# Fitting a nanobody to Corynebacterium dUTP diphosphatase

The surface this nanobody covers on Corynebacterium dUTP diphosphatase is made mostly of strands and loops, with exposed isoleucines set among polar and charged side chains. Every structure and binding outcome here is a computational prediction, not a measurement.

Target sequence: MQANLPTNYAHARRQGDAGLDLRAAGDTPHHIPAGAIRIIPTEITGEMLNLDPQHVALVCPRSGLAARGITVANSPGIIDAGYTGIIQVIIKNQGYSSFRVTPGDRIAQLLIMPHLGAQYFGDGTGERGTQSLGSSGLE

Starting nanobody: QVQLQESGGGLVQAGGSLRLSCAASGSISSFIALGWYRQAPGKQRELVAVIYDDDADYADSVKGRFTISRDNAKNTVYLQMDSLRPEDTAVYYCNAAQLDRSFNGYWGQGTQVTVSS

A model of the two together, with the target as the first chain:
């Protein structure tokens, strides 16, 4: 039931913190113009989280960044159990100047929460973890 | 549900070129980003290129050699790979981001690219 996190992620959390900071992955900075949306990969995958079906991960803004107009556009971003891919953050720059994301920067935080989906809506019958299943768009 | 299917991988000599295609099924009218990632053995999957409505970003390691493009009428995204190097050897994955109830990212099954010296 515990996440299999990269080295030293647990040590970065302070006692009592609910969230895990999500850090930008890779070697390349991202430049986010004022008003733009960018998709930033993080160092954490759904496979590392290893969520059971009774829990959901929520991608949330960090308060310091949100105060500067840097937010998670779809906050909270829903990461369902069974998703194994890279956790990506949809950053919206609501500020007036460009914002630079350097690899390793803490760009969002992740909360794990219990949920009552199956209790209220019934068990789903679809398989999670495949990228080719599920409804999308407005149709 | 969006399905992503990559094609165009294969074996190529260093210095050569390949063009990867990723065909999407279902509705893509709400795609906010389309991209290519790659994963070499023993390494984590890494971003190669991503295309937004009017802009594209590239990993530093591929700038000037790779070009991402899209054809909205065909629901297809492409990665033109020129001046290939052995270190480009990896499984290449198509990725799509759509805003829906759950944002889990959509991923293709991957296509192998092998660059021989």
């Amino acid at each position: 039931m515990q996440a299999n996190l990269p080295t030293n992620y647990a040590h970065a959390r302070r006692q009592g913190d609910a969230g895990l900071d999500l850090r930008a992955a890779g070697d390349t900075p991202h430049h986010i113009p004022a008003g733009a949306i960018r998709i930033i990969p993080t160092e954490i995958t759904g496979e590392m989280l290893n969520l059971d079906p009774q829990h959901v991960a929520l991608v949330c803004p960090r308060s310091g960044l949100a105060a500067r107009g840097i937010t998670v556009a779809n906050s909270p971003g829903i990461i369902d159990a069974g998703y194994t891919g890279i956790i990506q953050v949809i950053i919206k720059n609501q500020g007036y100047s460009s914002f630079r994301v350097t690899p390793g920067d803490r760009i969002a935080q992740l909360l794990i929460m219990p949920h009552l989906g199956a209790q209220y809506f019934g068990d789903g019958t679809g398989e999670r973890g495949t990228q080719s299943l599920g409804s999308s768009g407005l149709e | 549900q969006v399905q992503l299917q990559e094609s165009g991988g294969g074996l190529v000599q260093a210095g050569g070129s390949l063009r990867l295609s990723c065909a999407a099924s279902g509705s893509i009218s709400s795609f906010i980003a389309l991209g290519w990632y790659r994963q070499a053995p023993g390494k984590q999957r890494e971003l190669v290129a991503v295309i937004y409505d009017d802009d594209a970003d590239y990993a530093d390691s591929v700038k000037g050699r790779f070009t991402i493009s899209r054809d909205n009428a065909k629901n297809t995204v492409y990665l033109q790979m020129d001046s290939l190097r052995p270190e480009d050897t990896a499984v290449y994955y198509c990725n799509a981001a759509q805003l829906d109830r759950s944002f889990n990212g959509y991923w293709g099954q991957g296509t192998q690219v092998t660059v021989s010296s």

Residues are numbered sequentially along each chain, not by an antibody scheme. All mutations are in the binder, and each mutant is built on and compared with the template, the best design so far.

## 1. Tyr106Asn

Does the Tyr106Asn mutant bind the target more tightly than the template?

Result: No, predicted binding is weaker. In CDR3, Tyr106 brushes target Leu133, Ser135 and Ser136, while the smaller asparagine grazes Thr130 and Ser132 instead. Binder Gln98 gains contact with target Ser136, so the contacts do not readily explain the decline.

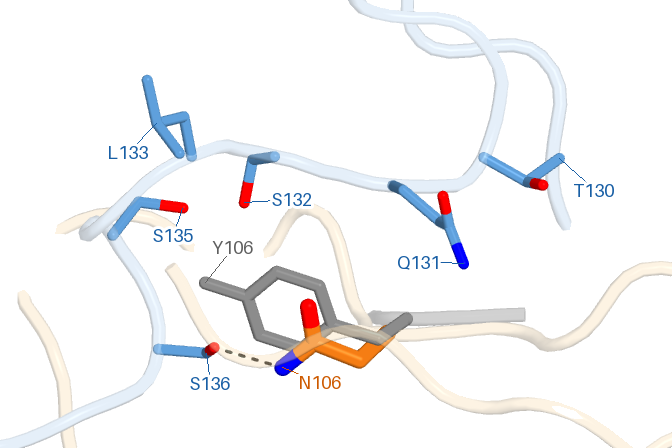
Tyr106Asn near target Thr130, Ser132, Leu133, Ser135 and Ser136, with the old side chain gray, the new one orange and target residues blue. In every panel, a dashed line is a polar contact in that particular model; the text follows the consensus of the predictions, so the two can differ.

## 2. Ala59Pro

Will Ala59Pro let the binder engage the target more strongly?

Result: No, less strongly in the model. Proline packs against target Thr28, which the CDR2 alanine hardly reaches. Its ring also restricts the backbone and removes an amide hydrogen, which may cost more than the contact earns.

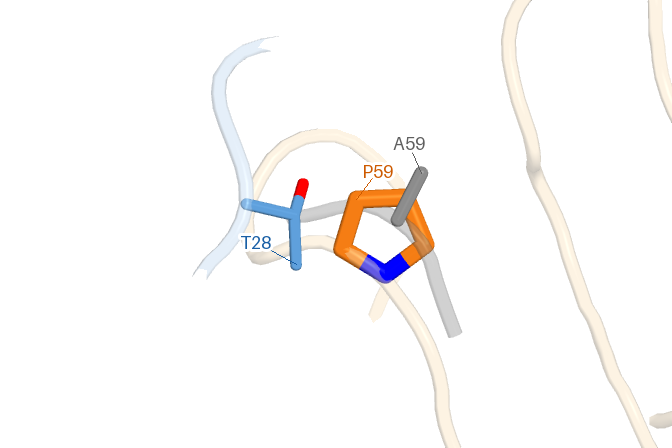
Ala59Pro beside target Thr28.

## 3. Ala97Val

What would you expect if Ala97Val were tested against the target?

Result: Expect stronger binding. Both residues at this CDR3 position rest against target Ile39, but valine's two extra methyl groups probably fit that hydrophobic surface more fully. This mutant becomes the template.

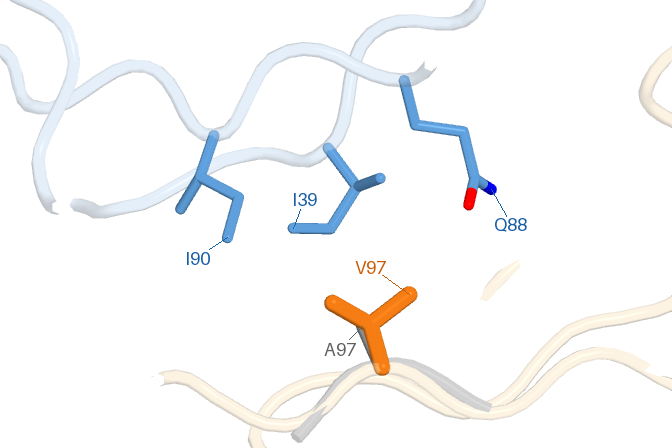
Ala97Val with target Ile39, Gln88 and Ile90.

## 4. Gly105Arg

Would Gly105Arg tighten or loosen the grip on the target?

Result: Loosen it greatly, the prediction says. Gly105 in CDR3 lies just within reach of target Tyr83, Gln88 and Thr130. With arginine, no reliable binding arrangement emerges, so its contacts cannot be read. Its charge or long reach may be hard to accommodate here.

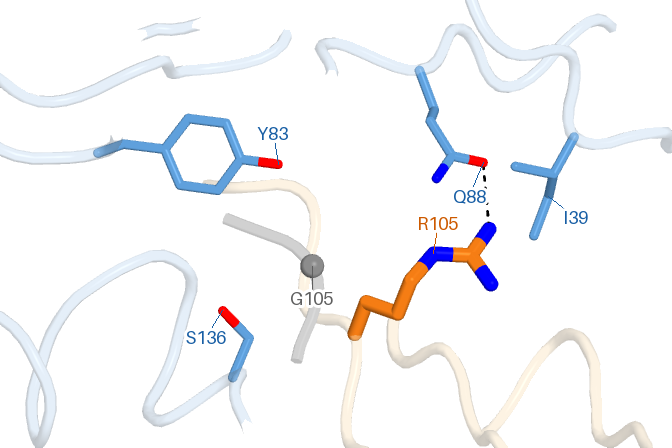
Gly105Arg with target Ile39, Tyr83, Gln88 and Ser136.

## 5. Ala33Gly

Claim: the Ala33Gly mutant and the template bind about equally. True or false?

Result: False; the mutant is predicted to bind better and becomes the template. Without its methyl group, this CDR1 residue only skims target Ile39, and binder Tyr52 now packs there, perhaps using the freed space. That gain apparently outweighs losing binder Ser102's hydrogen bond to target Asp80 and binder Phe103's contact with target Ile90.

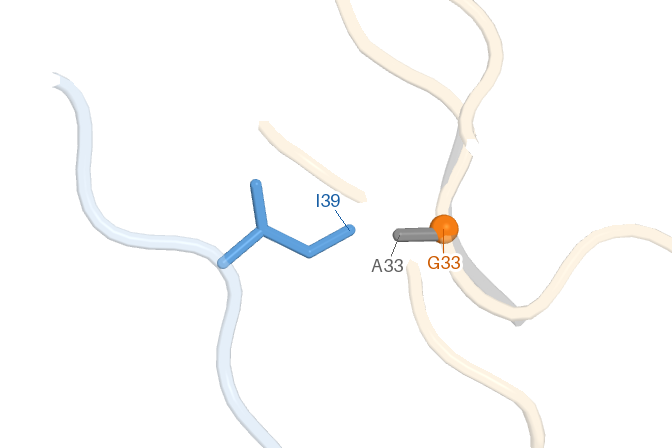
Ala33Gly beside target Ile39.

## 6. Tyr52Leu

Does Tyr52Leu give a tighter binder than the template?

Result: No, modelled binding is much weaker. Tyr52 in CDR2 lies against target Arg38 and Ile39 and hydrogen-bonds to the Ile39 backbone. Leucine touches both, plus Ile37, but cannot make that bond. The binder shifts and its Ile32 and Val97 lose hydrophobic contacts, suggesting that tyrosine helps position its neighbors.

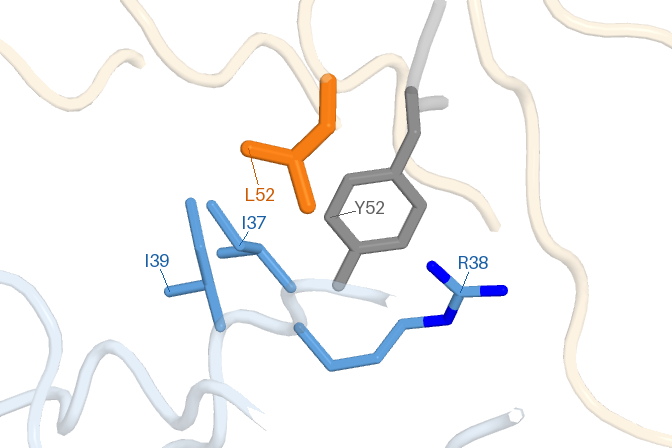
Tyr52Leu with target Ile37, Arg38 and Ile39.

## 7. Gly105Gln

Will Gly105Gln strengthen the binder's hold on the target?

Result: No, the predicted hold is about the same, and glycine stays. Glutamine hydrogen-bonds to target Tyr83 and Gln88, and through its backbone to Ser132. However, the binder moves, its Asp60 leaves target Thr28, and its Glu46 nears the like-charged target Asp27. A neutral side chain can fit here, but gains and losses seem to cancel.

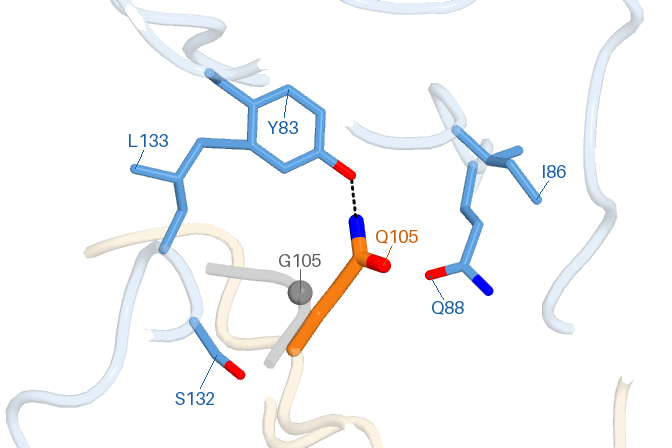
Gly105Gln with target Tyr83, Ile86, Gln88, Ser132 and Leu133.

## 8. Val50Thr/Asp100Arg/Asn104Ser

What would you expect from Val50Thr/Asp100Arg/Asn104Ser?

Result: Expect stronger binding; this mutant becomes the template. Positions 50 in CDR2 and 104 in CDR3 make no lasting target contact before or after. Neither does Asp100, but as the binder resettles, the Arg100 backbone hydrogen-bonds to target Asn74. Binder Arg101 also packs on target Ile78 and pairs with it backbone to backbone. A better-seated CDR3 may explain the gain, though no single mutation can be credited.

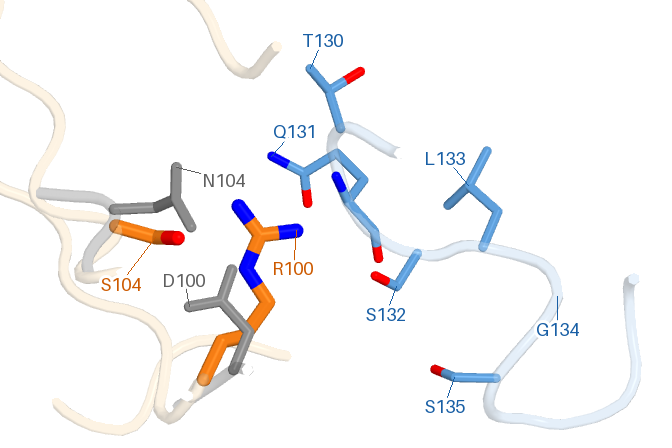
Asp100Arg and Asn104Ser near the target stretch from Thr130 to Ser135.

## 9. Tyr52Lys/Ala59Asn/Phe103Glu

Would Tyr52Lys/Ala59Asn/Phe103Glu tighten or loosen the grip?

Result: Loosen it sharply, by prediction. Lys52 keeps none of tyrosine's contacts, while Asn59 settles against target Thr28. In CDR3, Glu103 retains phenylalanine's backbone bond to target Ile78 and contact with Ile79, but loses Tyr83 and Gln88. The binder shifts, giving up framework contacts with target Pro41 and Ile86. Losing Tyr52 is a plausible cause, though it is not isolated here.

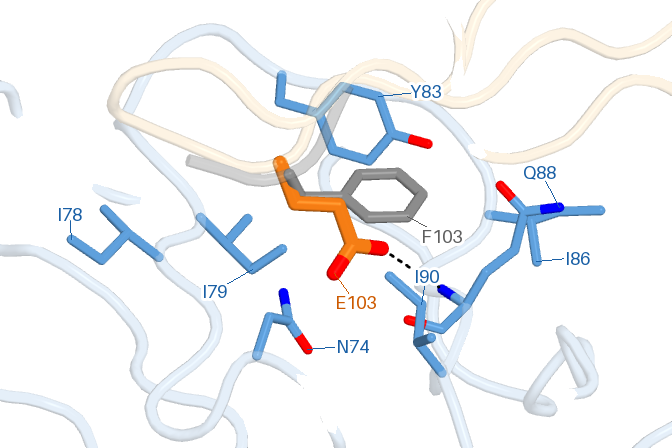
Phe103Glu with target Ile78, Ile79, Tyr83 and Gln88.

## 10. Tyr52Gly/Asp57Arg/Arg100Leu

Claim: Tyr52Gly/Asp57Arg/Arg100Leu leaves binding about unchanged. True or false?

Result: False; computed binding is far worse. Gly52 has no side chain to reach the target. In CDR2, Asp57's salt bridge with target Arg38 gives way to two positive charges side by side. Leu100 loses the backbone bond to target Asn74 and only grazes Ser135 and Ser136. The binder moves, and any of the three mutations could contribute.

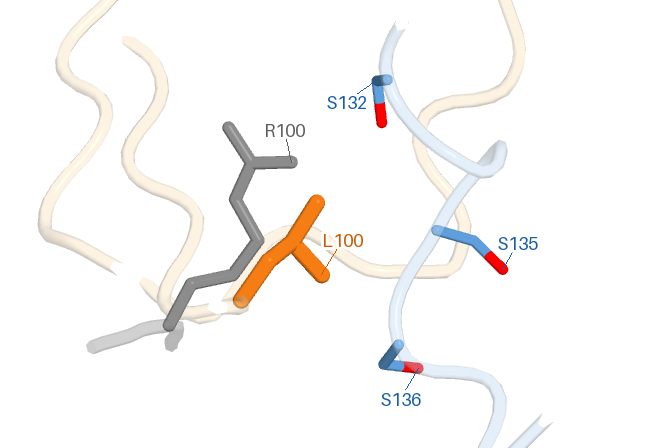
Arg100Leu near target Ser132, Ser135 and Ser136, with the old binder laid onto the new pose.

## 11. Val97Leu/Arg100Asp/Phe103Tyr

Does the Val97Leu/Arg100Asp/Phe103Tyr mutant bind more tightly than the template?

Result: No, predicted binding is far weaker. Leu97 keeps valine's contacts with target Ile39 and Ile90, and Tyr103 keeps phenylalanine's while adding hydrogen bonds to target Gln88. But Asp100 loses the bond to target Asn74, and binder Leu99 lifts off target Ala73 and Asn74. The added bonds apparently cannot offset the displaced loop, whichever mutation moves it.

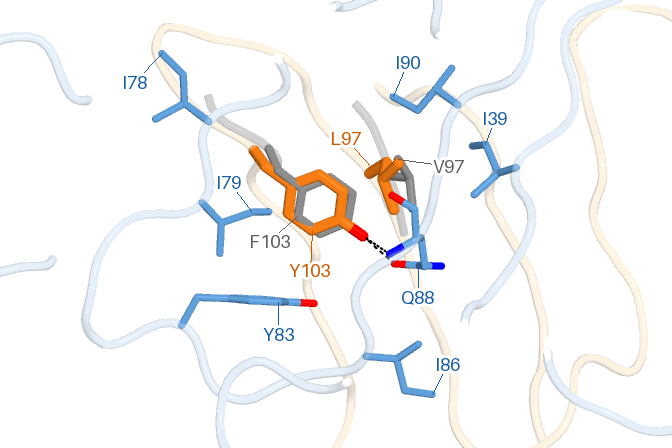
Val97Leu and Phe103Tyr with target Ile39, Ile79, Tyr83, Gln88 and Ile90.

## 12. Ile32Trp/Asp57Lys/Leu99Val

Will Ile32Trp/Asp57Lys/Leu99Val let the binder engage more strongly?

Result: No, much less strongly in the model. Ile32 in CDR1 packs against target Ile39 and Ile90, whereas bulky tryptophan finds no stable contact. Lys57 replaces the salt bridge with a like charge beside target Arg38. In CDR3, Val99 trades leucine's contacts with target Ala73, Asn74 and Ile90 for Ile37. Binder Tyr52 is displaced too, and the blame cannot be apportioned.

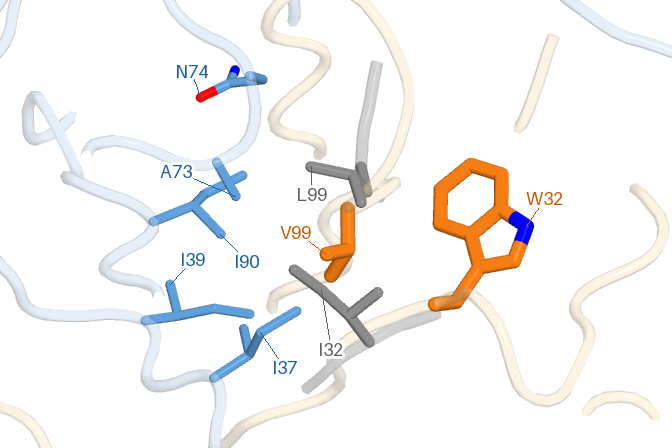
Ile32Trp and Leu99Val with target Ile37, Ile39, Ala73, Asn74 and Ile90.

## 13. Tyr52Asp

What would you expect if Tyr52Asp were tested against the target?

Result: Expect much weaker binding. Although target Arg38 offers an opposite charge, aspartate makes no lasting contact, and tyrosine's packing and hydrogen bond vanish. The binder shifts, breaking backbone bonds to target Thr28 and Asn74. Charge seems a poor substitute for the ring and its hydroxyl.

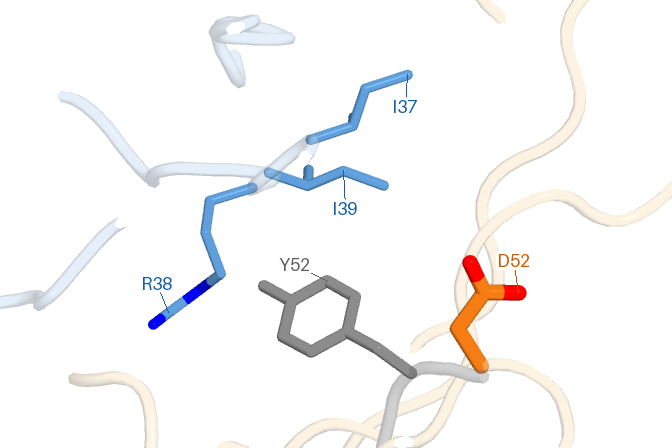
Tyr52Asp with target Ile37, Arg38 and Ile39.

## 14. Phe103Lys

Would Phe103Lys tighten or loosen the grip?

Result: Neither, the prediction suggests, and phenylalanine stays. Lysine leaves target Ile78, Ile79, Tyr83 and Gln88 for Ser132 and Leu133, near the like-charged Arg128. Binder Ser104 takes up contact with target Tyr83, so CDR3 may compensate by rearranging, though the contacts do not fully explain this tolerance.

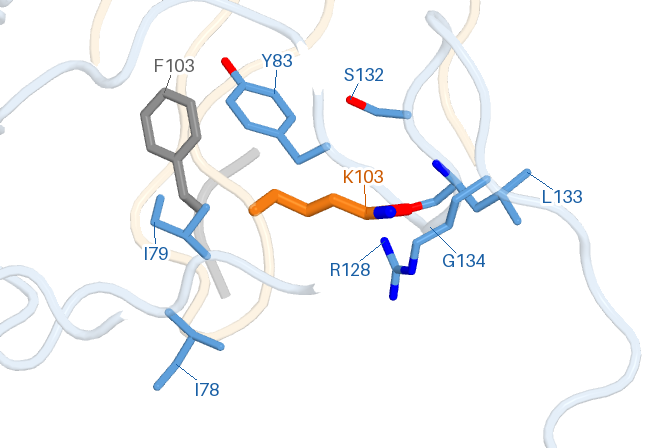
Phe103Lys with target Ile78, Ile79, Tyr83, Arg128, Ser132 and Leu133.

## 15. Asp55Gly/Tyr58His/Arg101Thr

Claim: the Asp55Gly/Tyr58His/Arg101Thr mutant and the template bind about equally. True or false?

Result: True, as modelled, so the template is kept. In CDR2, Gly55 gives up only a faint contact with target Arg38, and His58 brushes target Thr28 as tyrosine does. Thr101 loses target Pro76 but keeps the packing and backbone bond with Ile78, which needs no particular side chain in principle.

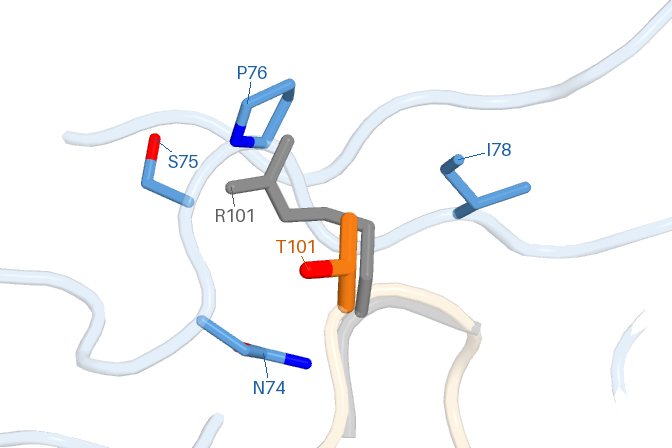
Arg101Thr with target Asn74, Ser75, Pro76 and Ile78.

## 16. Tyr52Ile

Does Tyr52Ile give a tighter binder than the template?

Result: No, predicted binding is much weaker. Like leucine, isoleucine packs against target Ile37, Arg38 and Ile39 without tyrosine's hydrogen bond. The binder shifts, pulling its Tyr37 and Arg45 off target Ile86 and its Leu47 off target Pro41. Hydrophobic contact alone seems insufficient here.

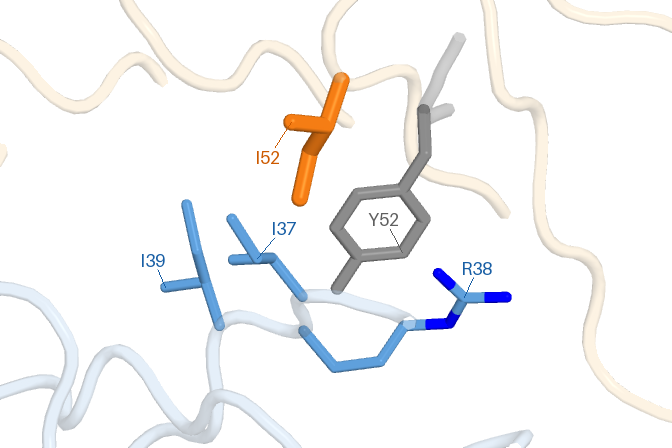
Tyr52Ile with target Ile37, Arg38 and Ile39.

## What this target wants from a binder

The best design is mutant 8, which carries Ala33Gly/Val50Thr/Ala97Val/Asp100Arg/Asn104Ser. It is predicted to bind far better than the starting nanobody, with a confidently modelled interface.

Final nanobody: QVQLQESGGGLVQAGGSLRLSCAASGSISSFIGLGWYRQAPGKQRELVATIYDDDADYADSVKGRFTISRDNAKNTVYLQMDSLRPEDTAVYYCNAVQLRRSFSGYWGQGTQVTVSS

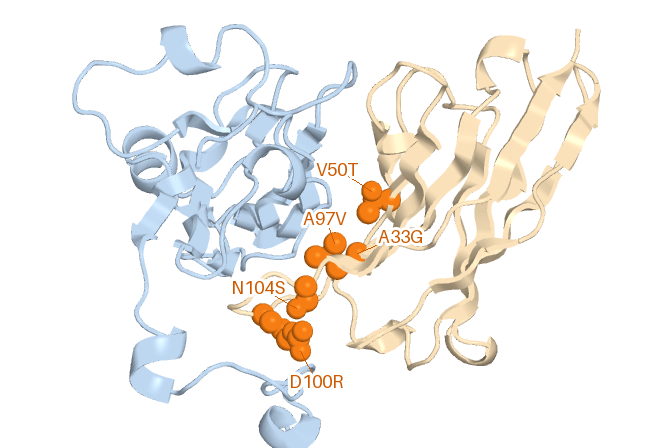
The final complex, with the target pale blue, the binder pale orange and side chains that differ from the start as orange spheres.

Most clearly, the predictions favor tyrosine at binder position 52, where it both packs on target Arg38 and Ile39 and hydrogen-bonds to the Ile39 backbone. Around target Ile39 and Ile90 they favor moderately sized hydrophobic side chains, with valine over alanine at 97 and glycine leaving room at 33. Binder Ile32 and Leu99 complete this cluster, while Asp54 and Asp57 form salt bridges with target Arg38. Support for keeping Ile32, Leu99 and Asp57 comes only from combined mutants.

CDR3 meets target Asn74 and Ile78 through the backbones of Arg100, Arg101 and Phe103. Arginine is favored at 100, though never tested alone, while 101 and 103 tolerate some change. Framework Tyr37, Arg45, Leu47 and Trp107 cover target Pro41, Tyr83 and Ile86, and binder Tyr37 and Asn95 hydrogen-bond to target Gln88. None of these five is mutated here, so their role is inferred from contacts.

The predictions argue against replacing Tyr52, against proline at 59, arginine at 105 and asparagine at 106, and probably against a positive charge facing target Arg38. They favor new contacts only when the rest of the interface stays well seated.